# Mutating a minibinder against a DUF924-domain protein

The target is a DUF924-domain-containing protein from Penicillium subrubescens.

Target sequence: MAPKTYKDVLDFWFGAKSSRDYLRPKPFWYGSPADDKYVRKHLSECYEAARDGTLDHWRVRGKGEGALTLILLLDQVPRNIFRDTPEAYATDSKAVSVSRYAIERDSL

Starting binder sequence: MRDLEEVVREAERYVEENPVEVSDELREFVLAIGKLSRAGVDVDELLERLARKLRRSGSKEVAPVVLLVGYSSGDRRLAEFLARQYERAMQ

A model of the two together, with the target as the first chain:
């Protein structure tokens, strides 16, 4: 069982760049019980790794891809996995930290 | 301006019919703003910078996707801002 790469997470969330569904809206962006179950099945391990700090190095990977993926995993994905529970917000401060990093990097 | 959800549905139809390229950096910036805004950070200057990025990226082509990405962030202020940018770009 290998963890997904940040490219794999981005392909899941936005569609692979070579695919017909690239950047087309995905049902799970908006959330439903079935869509939340789908996200939980595919991204729970990555979420836990991001939460626990083992993916912190992704912040500097790619030309923004790693940080983008971390924001998704720490902010968006928990809202699908833990909908309507306090756990959905457990990684908010870490998501803010990555978001500030991304904004600071953009200033150059 | 029309109701946000109405504008979003129009943008969804547009994106389904029109392939578009949007950089990873632009998507990163949008989601970062959404997170900071929900955390109570004043994002006004960042929203102005986002508007400039949209103009540089070809507003009509990318604004629908950027609106959808911003709407998916869950931050209503960002989504409403992007809906206004979308409306301007599509007129």
């Amino acid at each position: 069982m290998a963890p997904k790469t940040y490219k794999d997470v981005l392909d899941f969330w936005f569609g692979a760049k070579s695919s017909r569904d690239y950047l087309r809206p995905k049902p799970f962006w908006y959330g439903s019980p079935a869509d939340d179950k789908y996200v939980r099945k595919h991204l729970s391990e990555c979420y836990e790794a991001a939460r626990d700090g083992t993916l912190d190095h992704w912040r500097v990977r790619g030309k923004g891809e790693g940080a983008l993926t971390l924001i998704l995993l720490l902010d968006q994905v928990p809202r699908n996995i833990f909908r309507d529970t306090p756990e959905a917000y457990a990684t908010d401060s870490k998501a803010v930290s990555v978001s500030r990093y991304a904004i600071e990097r953009d200033s150059l | 301006m029309r109701d946000l959800e109405e504008v979003v549905r129009e943008a969804e139809r547009y994106v389904e019919e029109n392939p578009v390229e949007v950089s990873d950096e632009l998507r990163e910036f949008v989601l970062a703003i959404g997170k900071l805004s929900r955390a109570g950070v004043d994002v006004d200057e960042l929203l102005e910078r986002l508007a400039r990025k949209l103009r540089r990226s070809g507003s009509k082509e990318v604004a629908p996707v950027v609106l959808l990405v911003g709407y998916s962030s869950g931050d209503r202020r960002l989504a409403e801002f992007l809906a206004r940018q979308y409306e301007r770009a599509m007129q």

All structures and binding outcomes described here are computed predictions, not measurements.

## 1. Glu28Val/Ala32Pro

The Glu28Val/Ala32Pro variant is predicted to bind far worse than the starting design. In the binder's second helix, Glu28 originally forms a salt bridge with target Arg105, while Ala32 rests against target Ser99 and Ile103. The variant cannot be placed reliably on the target. Proline and β-branched valine both suit helices poorly, so distortion is plausible, but their effects cannot be separated.

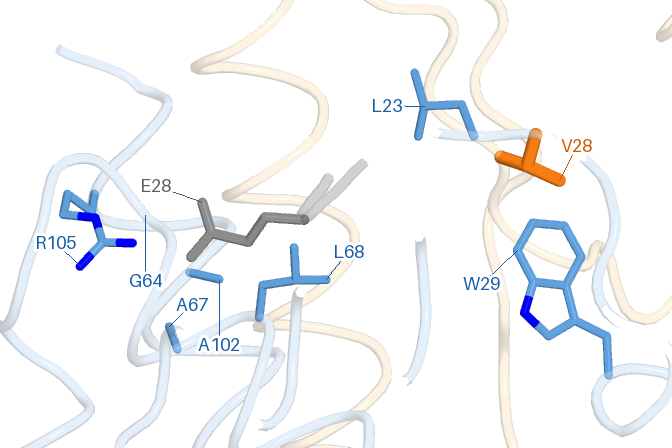
Glu28Val, laid onto the earlier pose near target Leu68, Ala102 and Arg105, with the old side chain gray, the new one orange and target residues blue. The close-ups each come from a single predicted structure, whose polar contacts are dashed; only those that persist from model to model count as bonds in the text.

## 2. Glu21Asp

Glu21Asp pushes predicted binding upward. In the loop before helix 2, binder Glu21 only grazes target Tyr22 and Leu23, whereas Asp21 lies against Tyr22 and hydrogen-bonds to it. The shorter side chain apparently positions its carboxylate better, although binder Asp24 loses its salt bridge to target Lys17. This variant becomes the running best.

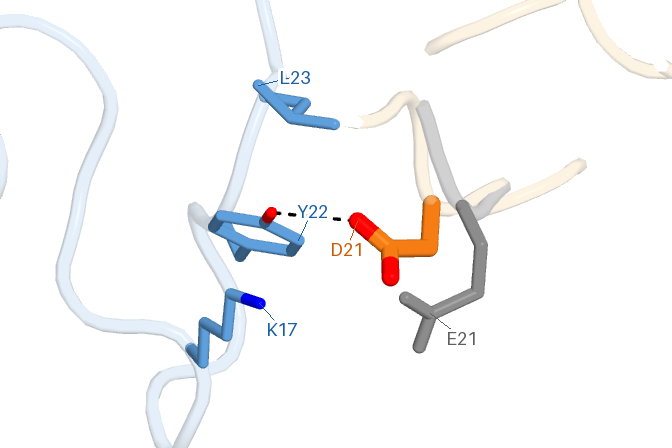
Glu21Asp beside target Lys17, Tyr22 and Leu23.

## 3. Ile33Phe/Tyr71Phe

The binder is altered by Ile33Phe/Tyr71Phe, and its modelled grip stays much as it was. Position 33, in helix 2, hardly reaches target Ile103 with either side chain. In helix 4, Phe71 meets target Tyr30 as tyrosine does, suggesting that the hydroxyl is dispensable. Neither mutation is kept.

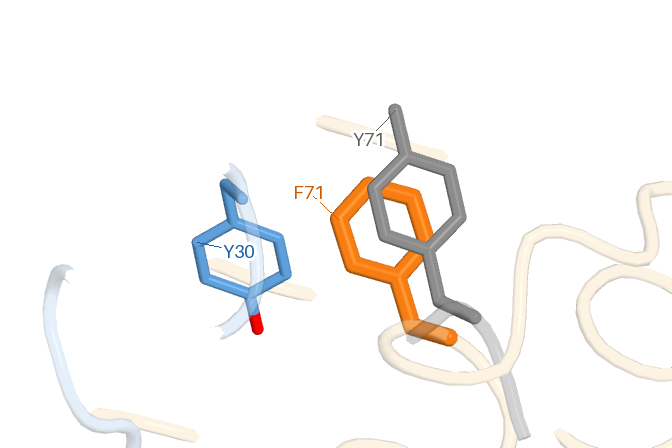
Tyr71Phe beside target Tyr30.

## 4. Ser72Ala

Judged against the running best, Ser72Ala confers diminished predicted binding and is discarded. This helix 4 position touches target Trp29 in both designs, and alanine adds a backbone hydrogen bond to target Gln76. The contacts do not explain the decline.

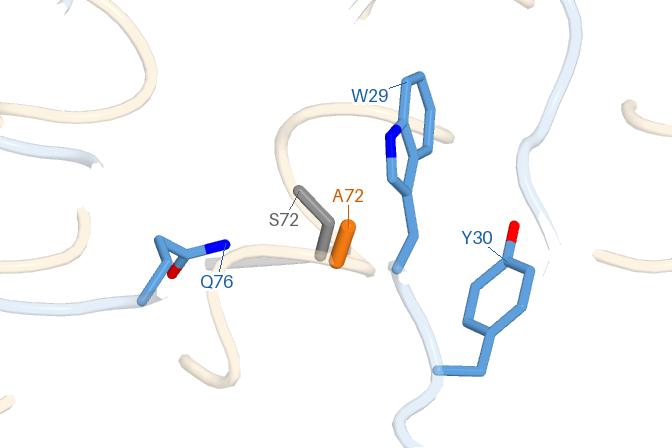
Ser72Ala among target Trp29, Tyr30 and Gln76.

## 5. Leu36Ala/Tyr71Phe

Carrying Leu36Ala/Tyr71Phe, the binder is expected to bind far worse than the running best. Beforehand, Leu36 in helix 2 contacts target Ser99, and Tyr71 contacts target Tyr30; afterward, no dependable arrangement of the complex emerges. Because Tyr71Phe is tolerated in variant 3, suspicion falls on the loss of leucine's bulk, though Leu36Ala is not tested alone.

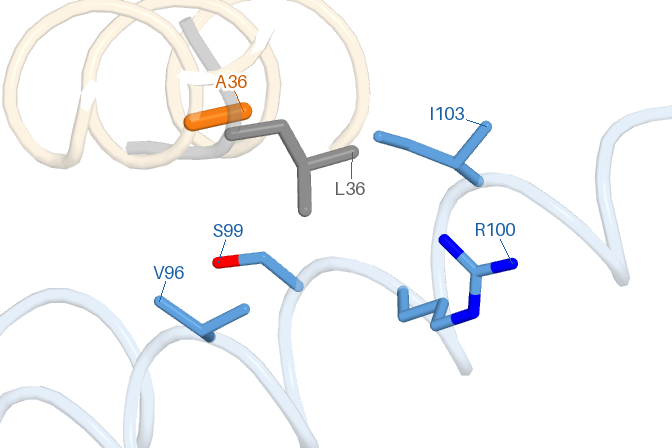
Leu36Ala near target Val96, Ser99, Arg100 and Ile103.

## 6. Arg27Leu/Val41Glu

Introducing Arg27Leu/Val41Glu strengthens computed binding. In helix 2, Leu27 retains arginine's contacts with target Phe14 and Leu68, while giving up target Leu23 and a hydrogen bond to target Tyr22. A nonpolar side chain plausibly suits this hydrophobic patch better than a charged one.

In the loop after that helix, Glu41 turns a glancing contact with target Arg100 into a salt bridge. Binder Val22 also gains a backbone hydrogen bond to target Tyr22, and binder Asp24 recovers its bridge to target Lys17. Both mutations are carried forward.

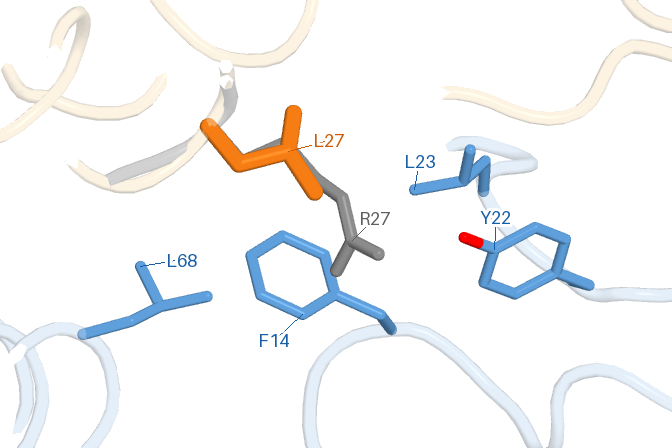
Arg27Leu among target Phe14, Tyr22, Leu23 and Leu68.

## 7. Glu16Asp/Leu68Val

The Glu16Asp/Leu68Val variant is predicted to bind about as well as the running best. In helix 1, Asp16 keeps the backbone hydrogen bond to target Arg24 but loses glutamate's salt bridge. In helix 4, binder Val68 adds target Trp29 to the existing contact with Pro25. The changes may cancel, or each may matter little; neither is retained.

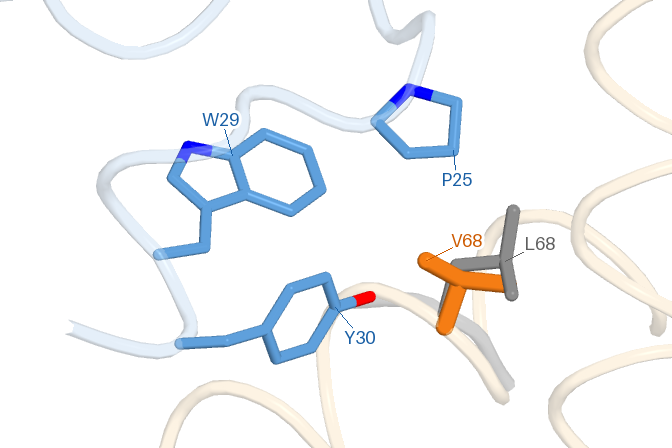
Binder Leu68Val near target Pro25, Trp29 and Tyr30.

## 8. Glu16Trp/Leu36His

Glu16Trp/Leu36His pushes predicted binding downward. Trp16 trades the salt bridge with target Arg24 for packing against Arg24 and Pro25. His36 reaches beyond target Ser99 to Arg100 and Ile103, while binder Phe29 loses contact with that isoleucine. Either loss could contribute, and the added packing evidently does not compensate.

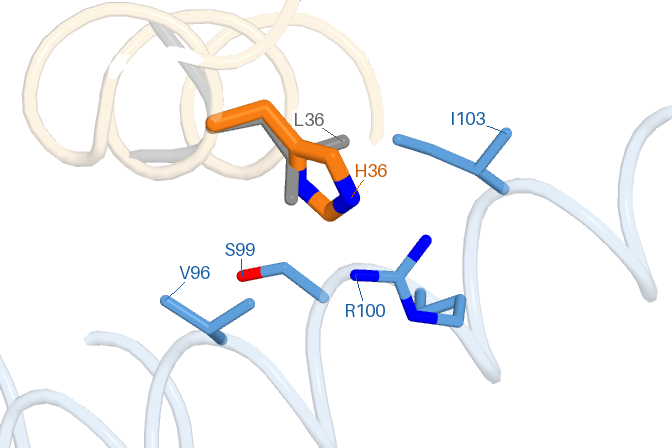
Leu36His near target Val96, Ser99, Arg100 and Ile103.

## 9. Glu16Gly/Ser72Asp

With Glu16Gly/Ser72Asp, the binder's modelled grip loosens. Gly16 forfeits both the salt bridge and the backbone hydrogen bond to target Arg24. Asp72 stays against target Trp29 and hydrogen-bonds to target Gln76. Glycine may destabilize helix 1, or a charge beside the tryptophan may be costly; the pair leaves the cause open.

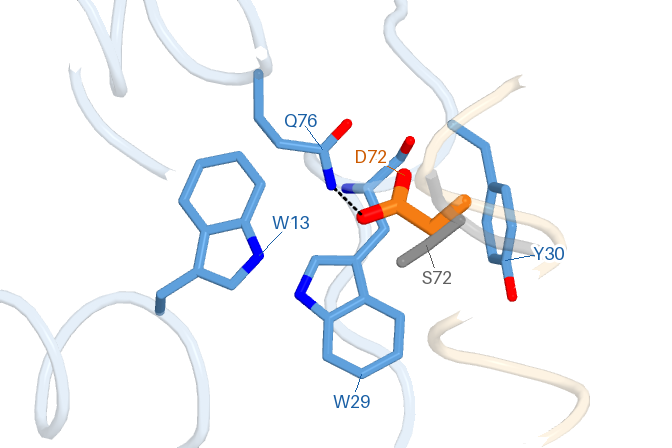
Ser72Asp among target Trp13, Trp29, Tyr30 and Gln76.

## 10. Asp21Glu/Glu41Val

Judged against the running best, Asp21Glu/Glu41Val confers little change in predicted binding. These reversions remove Asp21's hydrogen bond to target Tyr22 and Glu41's salt bridge to target Arg100. Only Leu27 now differs from the start, which suggests that it supplies most of the gain in variant 6 and makes Asp21 less important. The running best keeps Asp21 and Glu41.

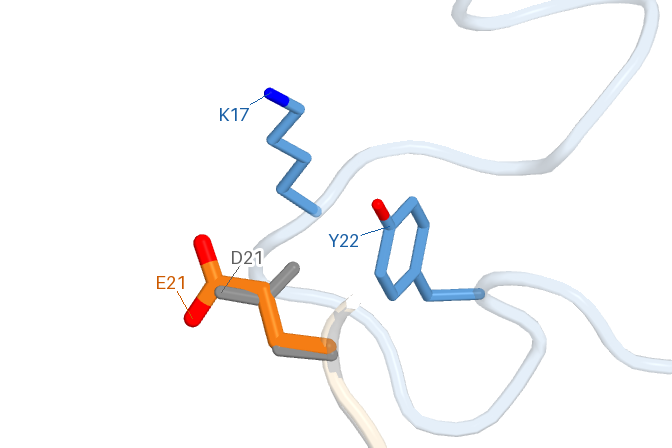
Asp21Glu beside target Lys17 and Tyr22.

## 11. Leu68Ile

Carrying Leu68Ile, the binder is expected to bind like the running best. As with valine, isoleucine maintains contact with target Pro25 and adds Trp29. The site appears to accept several branched hydrophobic side chains, and leucine stays.

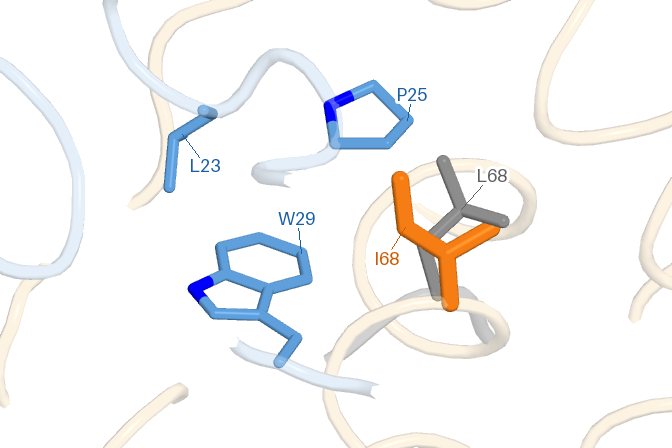
Binder Leu68Ile near target Leu23, Pro25 and Trp29.

## 12. Lys35Pro/Glu41Asp

Introducing Lys35Pro/Glu41Asp leaves computed binding about where it is. Asp41 preserves the bridge to target Arg100. Pro35, in helix 2, still touches target Asp75, Ala95 and Val96 but lacks lysine's salt bridges to target Asp75 and Asp92. The contacts do not explain why this loss, or a proline within a helix, is tolerated. Neither mutation is adopted.

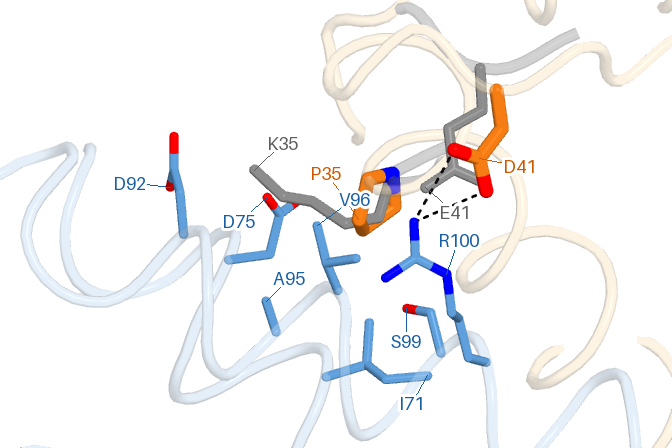
Lys35Pro/Glu41Asp with target Asp75, Asp92, Ala95, Val96 and Arg100.

## 13. Val20Leu/Arg38Ile

The Val20Leu/Arg38Ile variant is predicted to bind about as well as the running best, which stands. Binder loop position 20 only brushes target Tyr22 and Leu23 either way. In helix 2, Arg38 pairs with target Asp75 but also lies near the positive target Arg79, whereas Ile38 makes no lasting contact. Removing an attraction and a repulsion together may cost little.

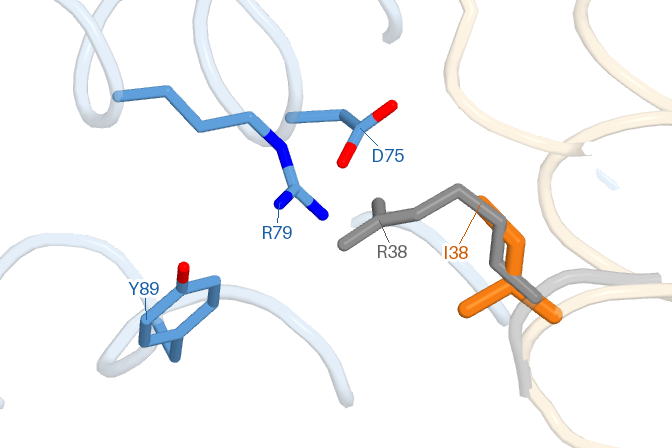
Arg38Ile near target Asp75, Arg79 and Tyr89.

## 14. Glu28Arg/Leu36Tyr

Glu28Arg/Leu36Tyr scarcely moves predicted binding. Arg28 retains packing against target Gly64, Ala67, Leu68 and Ala102 without the bridge to Arg105. Tyr36 adds contact with target Ile103 and a hydrogen bond to target Arg100, which loses its bridge to binder Glu41. Packing may therefore matter more than charge at position 28, although tyrosine could mask a penalty. The pair is set aside.

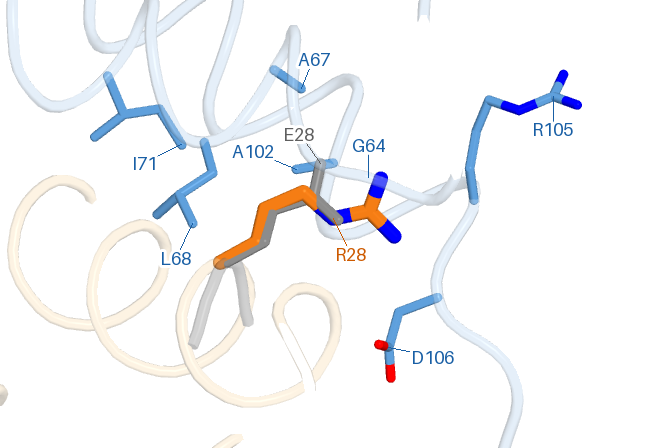
Glu28Arg among target Ala67, Leu68, Ala102 and Arg105.

## 15. Glu28Met/Ser57Ala

The binder is altered by Glu28Met/Ser57Ala, and its modelled grip tightens. Met28 gives up contact with target Gly64 and the bridge to Arg105 but remains against target Ala67, Leu68 and Ala102, a nonpolar surface that plausibly prefers methionine to a carboxylate. Position 57, in helix 3, has no persistent target contact before or after, yet alanine might stabilize that helix. Neither can take sole credit, and both are carried forward.

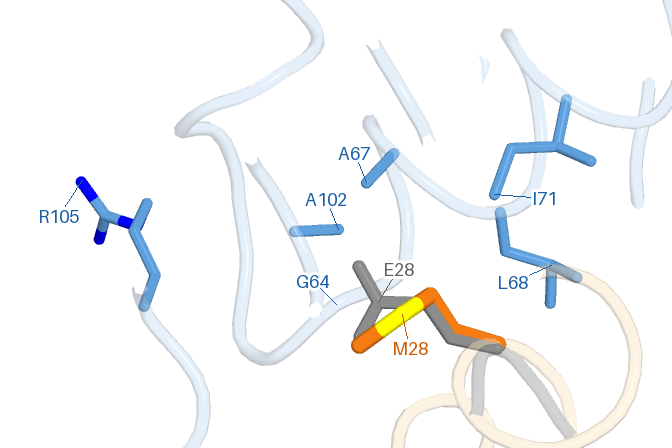
Glu28Met among target Ala67, Leu68, Ala102 and Arg105.

## 16. Asp21Tyr/Ala32Trp

Judged against the running best, Asp21Tyr/Ala32Trp confers greatly diminished predicted binding. Tyr21 still touches target Tyr22 but loses the hydrogen bond to it, along with the salt bridge that Asp21 now makes to target Lys17. Trp32 adds target Ile71 and Ala102 to alanine's contacts, yet its bulk may prevent helix 2 from seating closely. Both mutations could contribute.

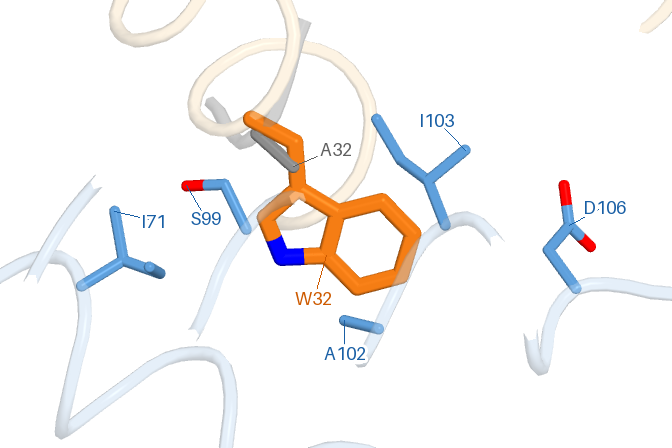
Ala32Trp among target Ile71, Ser99, Ala102 and Ile103.

## What the target wants from a binder

The overall best is variant 15, which carries Glu21Asp/Arg27Leu/Glu28Met/Val41Glu/Ser57Ala and is predicted to bind far better than the starting design.

Final binder sequence: MRDLEEVVREAERYVEENPVDVSDELLMFVLAIGKLSRAGEDVDELLERLARKLRRAGSKEVAPVVLLVGYSSGDRRLAEFLARQYERAMQ

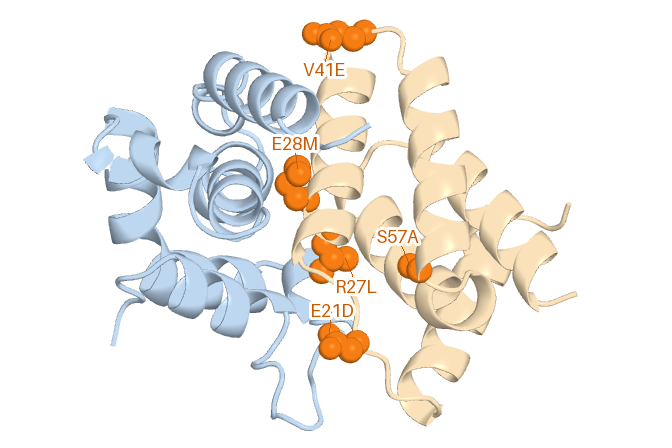
The final complex, with the target pale blue, the binder pale orange and side chains that differ from the start as orange spheres.

The predictions favor a nonpolar face on binder helix 2: Leu27 against target Phe14 and Leu68, Met28 against target Ala67, Leu68 and Ala102, and a small Ala32 and larger Leu36 beside target Ser99. The evidence is clearest for Leu27, since the others rest on paired mutations.

Around this face, they favor serine at binder position 72 and acidic side chains at 16, 21 and 41, facing target Arg24, Lys17 with Tyr22, and Arg100, respectively. With Leu27 present, Asp21 and Glu41 can revert at little predicted cost. Binder positions 68 and 71 accept similar hydrophobic residues, and the salt bridges from 35 and 38 appear individually dispensable.

The predictions disfavor alanine at 72 and, within the pairs tested, proline or tryptophan at 32, alanine or histidine at 36, glycine or tryptophan at 16, and aspartate at 72. Overall, they reward matching the local chemistry more than simply adding contacts.